# Fitting an antibody to a helix-turn-helix protein

A tryptophan stands out from one helix of this target, a helix-turn-helix protein from Chitinophagaceae. Around it lie basic side chains, a patch of leucine and valine, and a glutamate. The binder is an antibody Fv, with heavy (HC) and light (LC) chains each numbered sequentially.

Target sequence: MNNPFEAILSEIGEVKAILKETPTLPTAAQVEIIDRAELCKRLAITEPTAIRWEKKGAIPCFRIGSNVRYNWHSVVSSLENRRVA

Starting design: VH: DVQLQESGPSLVKPSQTLSLTCSVTGDSGTRLFWSWIRKFPGNRLEYMGYVDIDGPTNYNPSLKSRISITRDTSKNQYYLDLNSVTTEDTATYYCANFFGSYWGQGTLVTVSA VL: DIVLTQSPATLSVTPGNSVSLSCRASQSIGEQLHWYQQKSHESPRLLIKFANTLQSGIPSRFSGSGSGTDFTLSINSVETEDFGMYFCQQSYTRNRTFGGGTKLEIK

Predicted complex (target, then binder):
């Protein structure tokens, strides 16, 4: 049985765990969730490029229903050629 | 950790193709794309373009008729080809990652007869 | 193309004093402006990303500010190791461009 509320809570729990495991994680003021349009603007890339990077696991993303979201700082960390878990 | 090294000829004749290789070592994670930047005499930097993991390249419009950036994923190498060079292409050539947090040492390429 | 104008072209300073370097963009670029240092015979080094975010491993005496068209790199209490070239670079467009640089030299 697919429960979207449980899926959202699971994703939030995973984000919280990641934040607690990193000893240098910023305060809550540095947790920034953005959509794909804003991601493409900040990185100066096209939407097809962003989708391709998601499919290859090059940038982390998560979903709220059908909407894709990104933790900006996790994206920046991944693009610096460092693997996050 | 991550190390980049440019290699190729240091002297190229006018009208020939300048060909360089960027070799990436020490990276055990997912690789994105790598870019080429050059520094002219007089300390002017120019972004040349990049190659994506599996996707199309993006080139500086001033170079788009002469430049090709490619990759060989099996060798973790990235290549720059610049056609029809002139003495104005004399520069130090660098490869770098997407955000410029890693750079190679740079290689000076002189274009002269 | 977005033109980045850096000033001054050369800045002479006695170690221990503080300095500010300017970068002005020809159009608004939000905060998509980055700062690099390049010492003699070295590759560029990223100092500040996205206008004001200090890169990991960079001393806290470096800081960045600004948005839109006017950006500043500040160095508190310049040390002898800080002398060299400083470049700004925008990533607002896919055709990324650099400023002409500021040379920081000993007075």
């Amino acid at each position: 049985m697919n429960n979207p509320f449980e899926a959202i809570l699971s994703e939030i729990g995973e984000v919280k765990a990641i934040l607690k495991e990193t000893p240098t994680l910023p305060t809550a003021a540095q947790v920034e969730i953005i959509d794909r349009a804003e991601l493409c603007k900040r990185l100066a890339i096209t939407e097809p490029t962003a989708i391709r990077w998601e499919k290859k696991g090059a940038i982390p993303c998560f979903r709220i229903g059908s909407n894709v979201r990104y933790n900006w700082h996790s994206v920046v960390s991944s693009l610096e050629n460092r693997r996050v878990a | 950790d991550v190390q980049l090294q440019e290699s190729g000829p240091s002297l190229v004749k006018p009208s020939q193709t300048l060909s360089l290789t960027c070799s990436v070592t020490g990276d055990s994670g997912t690789r994105l794309f790598w870019s080429w930047i050059r520094k002219f005499p007089g300390n002017r930097l120019e972004y040349m373009g990049y190659v994506d993991i599996d996707g199309p390249t993006n080139y500086n419009p001033s170079l788009k008729s002469r430049i090709s950036i490619t990759r060989d994923t099996s060798k973790n190498q990235y290549y720059l080809d610049l056609n029809s060079v002139t003495t104005e292409d004399t520069a130090t050539y660098y490869c770098a990652n997407f955000f410029g947090s890693y750079w190679g040492q740079g290689t000076l390429v002189t274009v002269s007869a | 193309d977005i033109v980045l104008t850096q000033s001054p072209a050369t800045l002479s300073v006695t170690p221990g004093n503080s300095v500010s370097l300017s970068c002005r963009a020809s159009q608004s670029i939000g905060e998509q402006l980055h700062w690099y240092q390049q010492k003699s015979h070295e590759s560029p080094r990223l100092l500040i990303k996205f206008a004001n975010t200090l890169q990991s491993g960079i001393p806290s005496r470096f800081s960045g500010s600004g948005s839109g068209t006017d950006f500043t790199l500040s160095i508190n209490s310049v040390e002898t190791e800080d002398f060299g070239m400083y470049f700004c670079q925008q990533s607002y467009t896919r055709n990324r461009t650099f400023g002409g640089g500021t040379k920081l030299e000993i007075k």

All structures and outcomes here are computational estimates, and none has been measured.

Residues marked HC or LC belong to the antibody, and all others to the target. That tryptophan, Trp53, initially meets HC Phe33, HC Asp52 and HC Phe98. HC Asp52 and HC Asp54 form salt bridges with Arg52 and Lys56, respectively, while HC Phe99 lies across Leu43, Val76, Leu79 and Glu80. Each round is compared with the best design so far.

## Around Glu80

Round 1 makes the mutation HC S101H in CDR-H3, where the serine only grazes Glu80. The predicted effect is negative. The model cannot place this variant with confidence, so the histidine's contacts are unknown. Its ring may be awkward to accommodate here, but that is a guess.

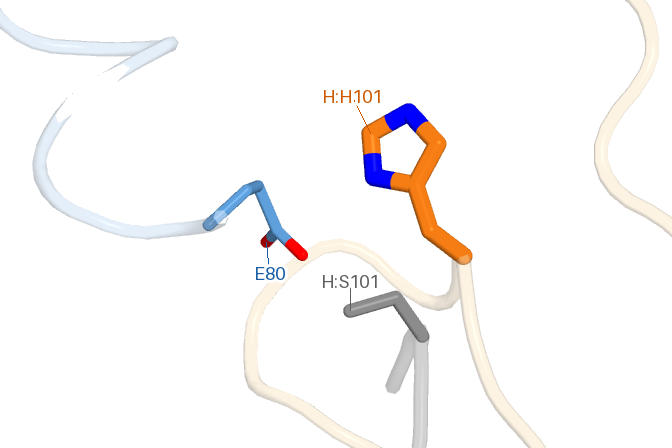
HC S101H beside Glu80, with the old side chain in gray, the new one in orange and the target in blue. Each close-up shows one of several predicted models, with close polar atoms joined by dashes; only those that persist from model to model count as bonds in the text.

Round 2 tries LC Q55S in CDR-L2, replacing a glutamine that also just reaches Glu80. Predicted affinity is essentially unchanged. The serine hydrogen-bonds to Glu80, and neighboring LC Ser56 adds a backbone-mediated bond to it, but HC Phe99 loses Leu43 and HC Asp54 no longer packs on Lys56. Gains and losses may cancel, and the starting design stays.

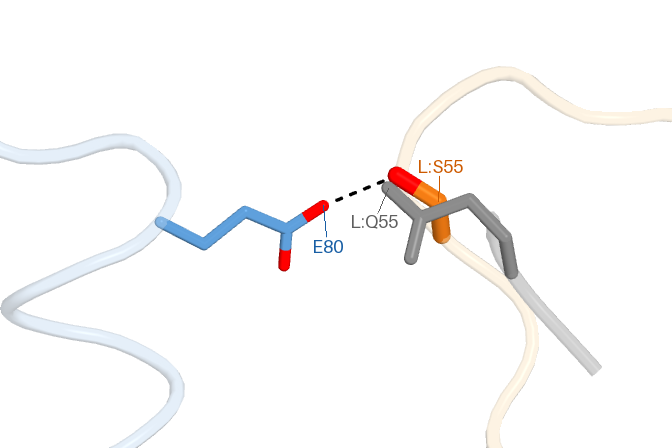
LC Q55S, shown with Glu80.

## The edges of the site

Round 3 combines HC L32P + G55E. The leucine, in CDR-H1, rests on Ala58, and the glycine, in CDR-H2, lies at the fringe of Arg52. The pair is computed to be neutral and is not kept. Pro32 of the HC packs on Leu79, and HC Arg31 and HC Asn97 reach Asn81, while HC Phe99 again loses Leu43. The new glutamate hardly meets Arg52: an opposite charge nearby does not guarantee a salt bridge.

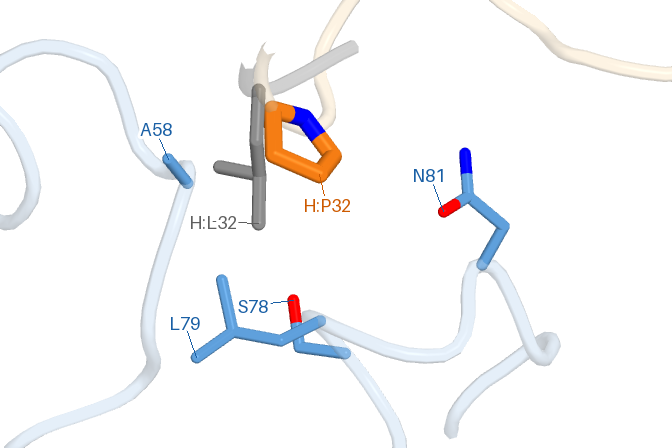
HC L32P, shown with Ala58, Ser78, Leu79 and Asn81.

In round 4, LC R94Y replaces a CDR-L3 arginine that lies against Ala44. This variant is less likely to bind, by the model. No reliable pose emerges, so we cannot tell whether the lost charge or the stiff ring is responsible. The arginine stays.

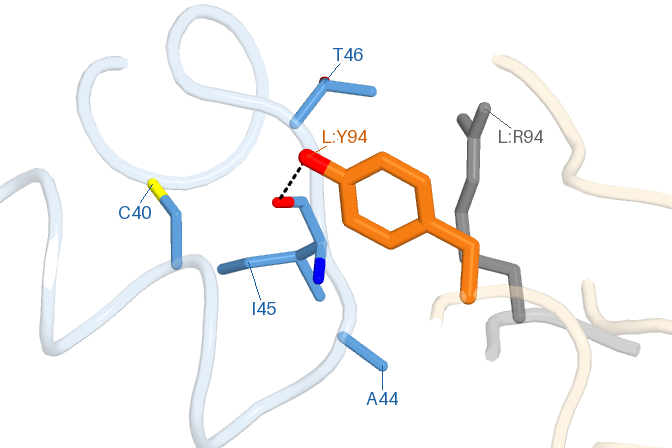
LC R94Y, shown with Cys40, Ala44, Ile45 and Thr46.

## Arg52 and the heavy-chain loops

Round 5 introduces HC P56I in CDR-H2, where the proline makes only glancing contact with Arg52. Predicted affinity rises, and this becomes the best design so far. The isoleucine packs against Arg52, and HC Asp54 gains a salt bridge to the same residue, although LC Gln32 loses its hydrogen bond to the Lys41 backbone. Arginine has a greasy stalk beneath its charged tip, and the isoleucine plausibly supports it where the aspartates can reach it.

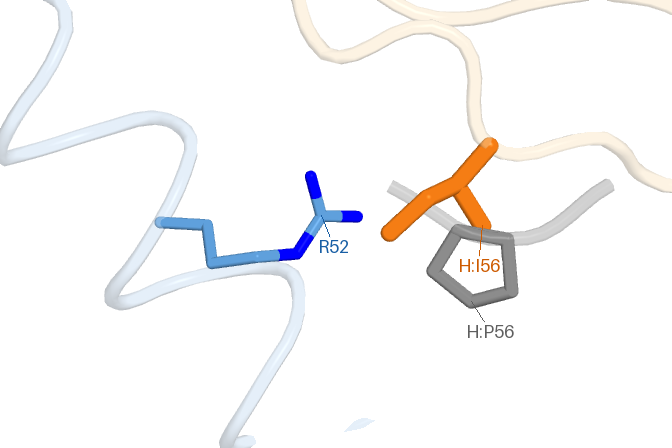
HC P56I, shown with Arg52.

Round 6 tests HC G100L, at a CDR-H3 glycine with no lasting contact to the target. The predicted effect is positive, and the leucine is carried forward. It has no lasting contact either, and LC Lys49 stops packing on Glu80, so the contacts do not explain the gain. Replacing a flexible glycine might steady the loop that carries HC Phe98 and HC Phe99.

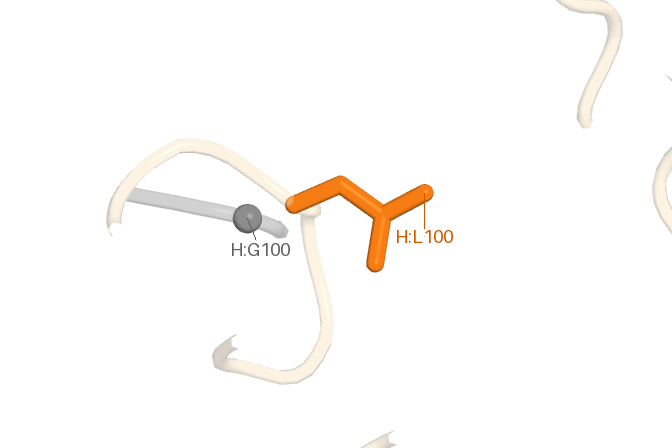
HC G100L, with no target residue close enough to draw.

## CDR-H3 and CDR-L3

Round 7 puts HC S101Y in place of the serine that brushes Glu80. The mutation is computed to be unfavorable and is dropped. Tyrosine does pack on Glu80, but gains no hydrogen bond to it. Taken with the histidine result, this suggests that an aromatic ring suits this polar spot poorly.

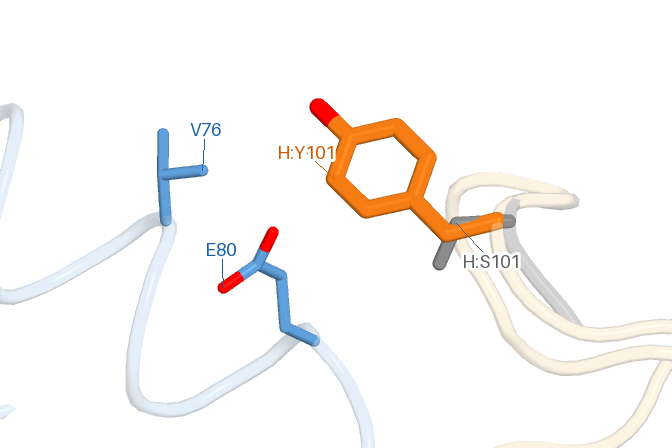
HC S101Y, shown with Val76 and Glu80.

Round 8 makes LC S91P in CDR-L3, where the serine has faint contact with Arg42 and Ala44. Predicted affinity falls, so the serine remains. Proline has the same faint contacts, which leaves the cause unclear. It removes a hydroxyl and a backbone NH and restricts the chain, any of which could disturb the loop.

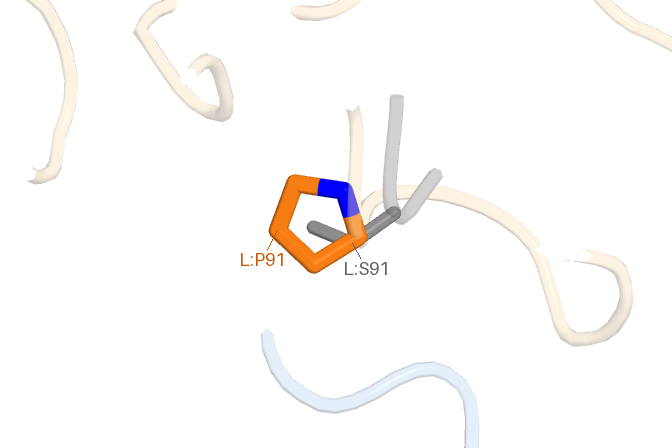
LC S91P, with no target residue near enough to draw.

## CDR-H1, between Trp53 and Asn81

Round 9 pairs HC L32W + F33V. In the best design so far, the leucine packs on Asn81, and the phenylalanine on Trp53, Ala58 and Leu79. The double mutant is more likely to bind, by the model, and both mutations are kept. The valine retains only Trp53, the tryptophan skims Ser78 and Asn81, and HC Asp54 loses its packing on Lys56. Contacts alone do not account for the gain. Shifting bulk along the loop may improve its fit, but neither mutation can be credited individually.

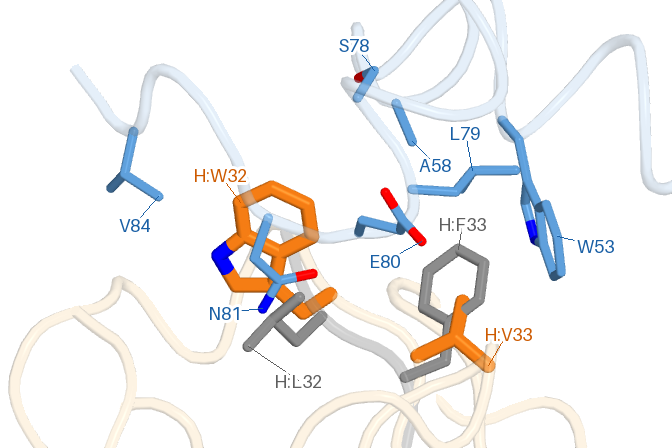
HC L32W + F33V, shown with Trp53, Ala58, Ser78, Leu79, Glu80, Asn81 and Val84.

Round 10 applies HC W32L + I56P, restoring the original residues in place of the tryptophan near Ser78 and Asn81 and the isoleucine on Arg52. The predicted effect is negative, and neither reversion is kept. The leucine finds no stable contact, and the proline scarcely reaches Arg52. LC Arg96 gains a bond to the Leu43 backbone, but HC Tyr50 leaves Trp53 and the salt bridge from HC Asp54 to Arg52 disappears. That last loss mirrors round 5, although the paired mutations prevent a clean assignment of blame.

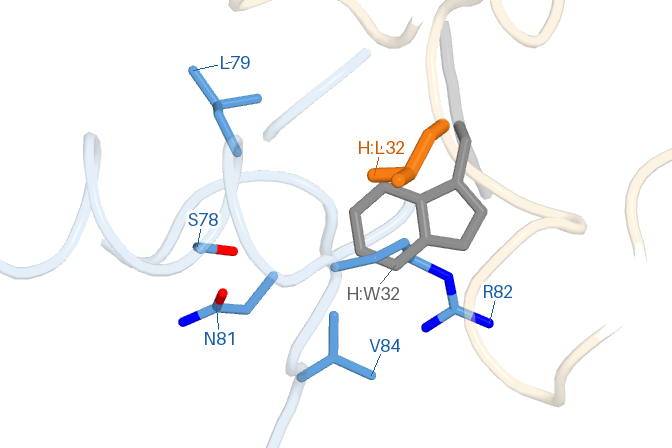
HC W32L, shown with Ser78, Leu79, Asn81, Arg82 and Val84.

Round 11 changes the same lightly touching tryptophan alone, with HC W32F. Predicted affinity holds steady, and tryptophan stays. Phenylalanine just brushes Asn81, suggesting that nothing here depends on the indole ring in particular.

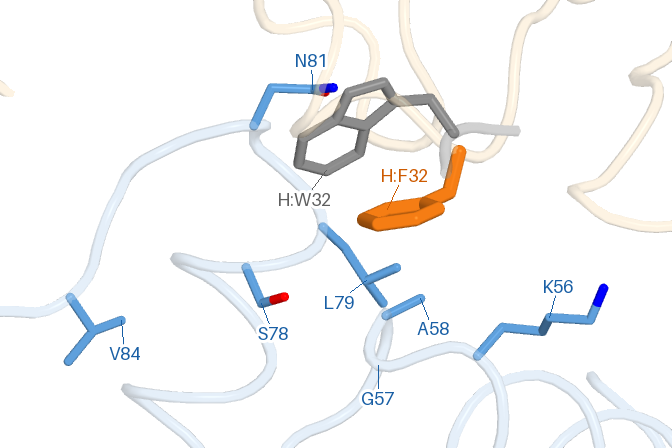
HC W32F, shown with Lys56, Gly57, Ala58, Ser78, Leu79, Asn81 and Val84.

## The helix bearing Val76, Leu79 and Glu80

Round 12 tries HC S101N, again at the serine on the margin of Glu80. The mutation is computed to be favorable and joins the best design so far. Asparagine packs on Glu80 and hydrogen-bonds to its backbone, and HC Asn97 now bonds to that backbone too. Glu80 ends a helix, where carbonyl groups often lack partners. A compact amide probably reaches farther than serine and supplies a donor in a way the histidine and tyrosine rings do not.

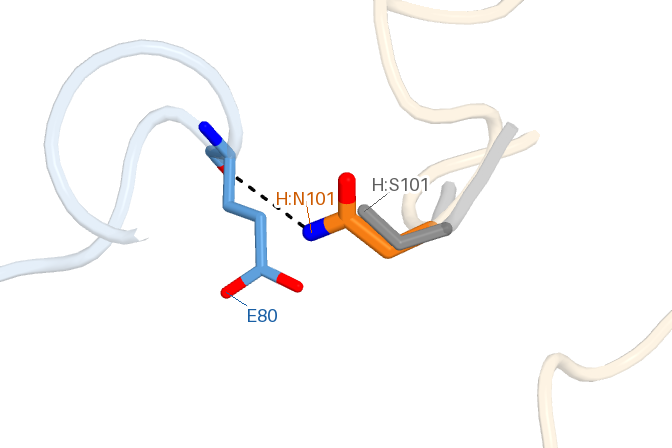
HC S101N, shown with Glu80.

In round 13, HC F99L replaces the ring that spans Leu43, Val76, Leu79 and Glu80. The predicted effect is neutral, and phenylalanine is retained. Leucine gives up Leu43 but keeps the rest, while LC Lys49 regains its packing on Glu80. This position seems to need hydrophobic bulk more than aromaticity.

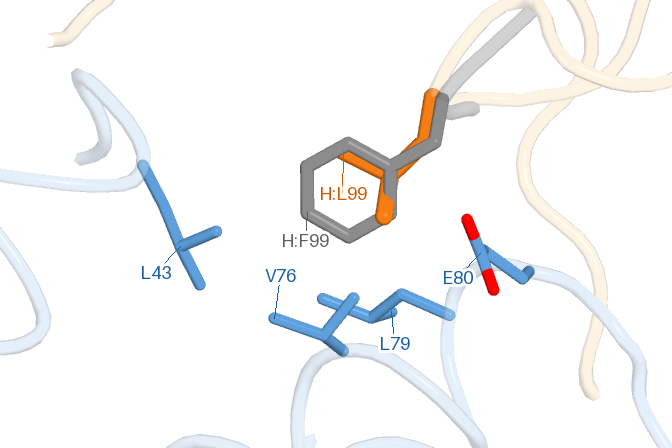
HC F99L, shown with Leu43, Val76, Leu79 and Glu80.

Round 14 repeats HC W32F, now with HC Asn101 present. The tryptophan still only skirts Ser78 and Asn81. By the model, the variant is about as likely to bind, and it is not adopted. This time phenylalanine packs properly on Asn81, yet the two rings still appear interchangeable.

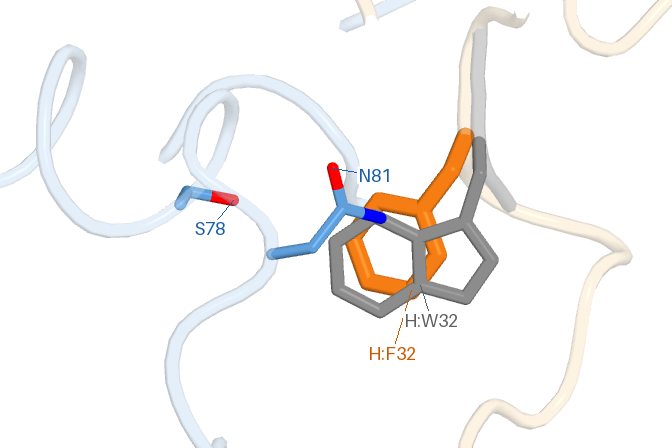
HC W32F, shown with Ser78 and Asn81.

## The two tryptophans and their surroundings

Round 15 adds a hydroxyl with LC F50Y, at a CDR-L2 phenylalanine resting on Trp72. Predicted affinity stays about level, so the phenylalanine remains. Tyrosine keeps Trp72, packs on Arg42 and hydrogen-bonds to its backbone. Elsewhere, HC Phe98 reaches Leu43, and HC Arg31 and LC Gln32 bond to the backbones of Lys56 and Lys41, respectively. The new bonds may merely replace bonds to water, which would explain why they bring no advantage.

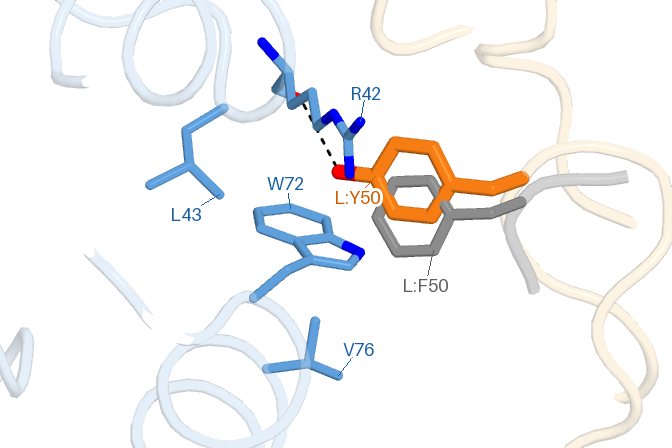
LC F50Y, shown with Arg42, Leu43, Trp72 and Val76.

Round 16 makes HC F98V in CDR-H3, where the phenylalanine packs against both Trp53 and Leu79. Predicted affinity falls sharply, and the mutation is discarded. Valine loses Trp53 and hardly reaches Leu79. Although LC Lys49 picks up Val76, HC Tyr50 loses Trp53, HC Ile53 loses Lys56, and HC Asn97 loses its bond to Asn81. The ring likely fills a central space and thereby seats the neighboring loops.

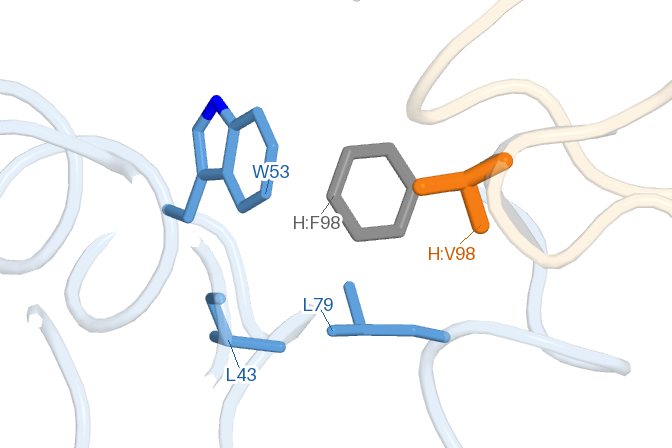
HC F98V, shown with Leu43, Trp53 and Leu79.

Round 17 tests HC R31N, at a CDR-H1 arginine with no persistent target contact. The mutation is computed to make little difference and is not kept. Asparagine makes no persistent contact either, as expected of a position outside the working interface.

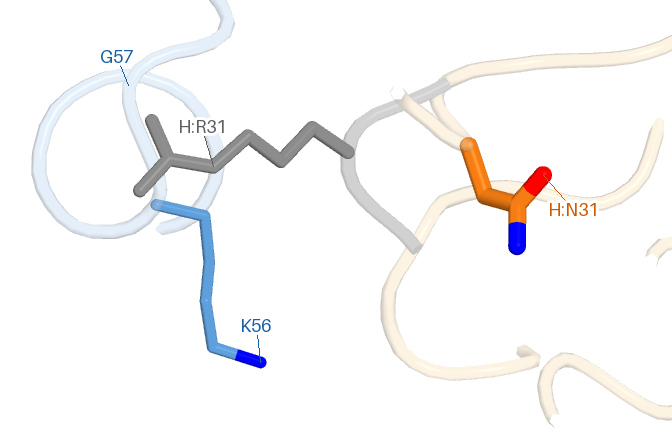
HC R31N, shown with Lys56 and Gly57.

## What the target asks of a binder

The overall best is the round 12 design, which carries HC L32W + F33V + P56I + G100L + S101N and an unchanged LC. Its interface is confidently modelled, and it is predicted to be far more likely to bind than the starting design.

Final design: VH: DVQLQESGPSLVKPSQTLSLTCSVTGDSGTRWVWSWIRKFPGNRLEYMGYVDIDGITNYNPSLKSRISITRDTSKNQYYLDLNSVTTEDTATYYCANFFLNYWGQGTLVTVSA VL: DIVLTQSPATLSVTPGNSVSLSCRASQSIGEQLHWYQQKSHESPRLLIKFANTLQSGIPSRFSGSGSGTDFTLSINSVETEDFGMYFCQQSYTRNRTFGGGTKLEIK

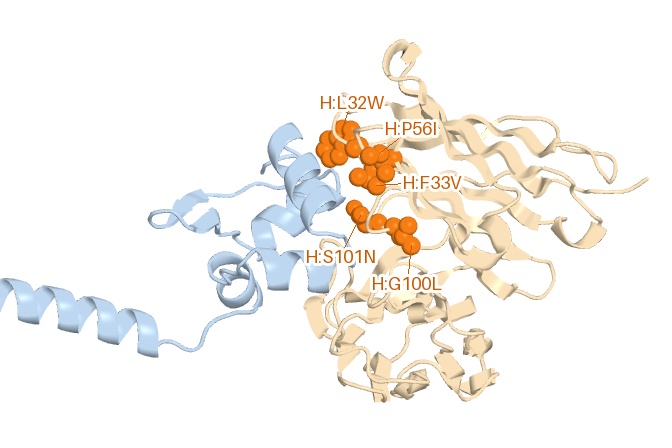
The final complex, with the target in pale blue, the binder in pale orange and the side chains that differ from the start as orange spheres.

The predictions favor a hydrophobic center, with a large side chain such as phenylalanine at HC 98 bridging Trp53 and Leu79. HC Val33, HC Tyr50 and HC Ile53 complete the packing around Trp53. Phenylalanine or leucine at HC 99 covers Val76 and Leu79, and either phenylalanine or tyrosine at LC 50 meets Trp72.

Around that center, the favored design pairs acids at HC 52 and 54 with Arg52 and Lys56, sets isoleucine at HC 56 against Arg52, and offers LC Lys49 to Glu80. Asparagines at HC 97 and 101 bond to the Glu80 backbone. Leucine is preferred to glycine at HC 100, and tryptophan or phenylalanine serves at HC 32 alongside HC Val33, for reasons the contacts leave open.

The predictions argue most strongly against shrinking HC Phe98 to valine. They also disfavor histidine or tyrosine at HC 101, proline at HC 56 or LC 91, and tyrosine at LC 94. Extra hydrogen bonds from LC 50 or LC 55 bring no computed benefit.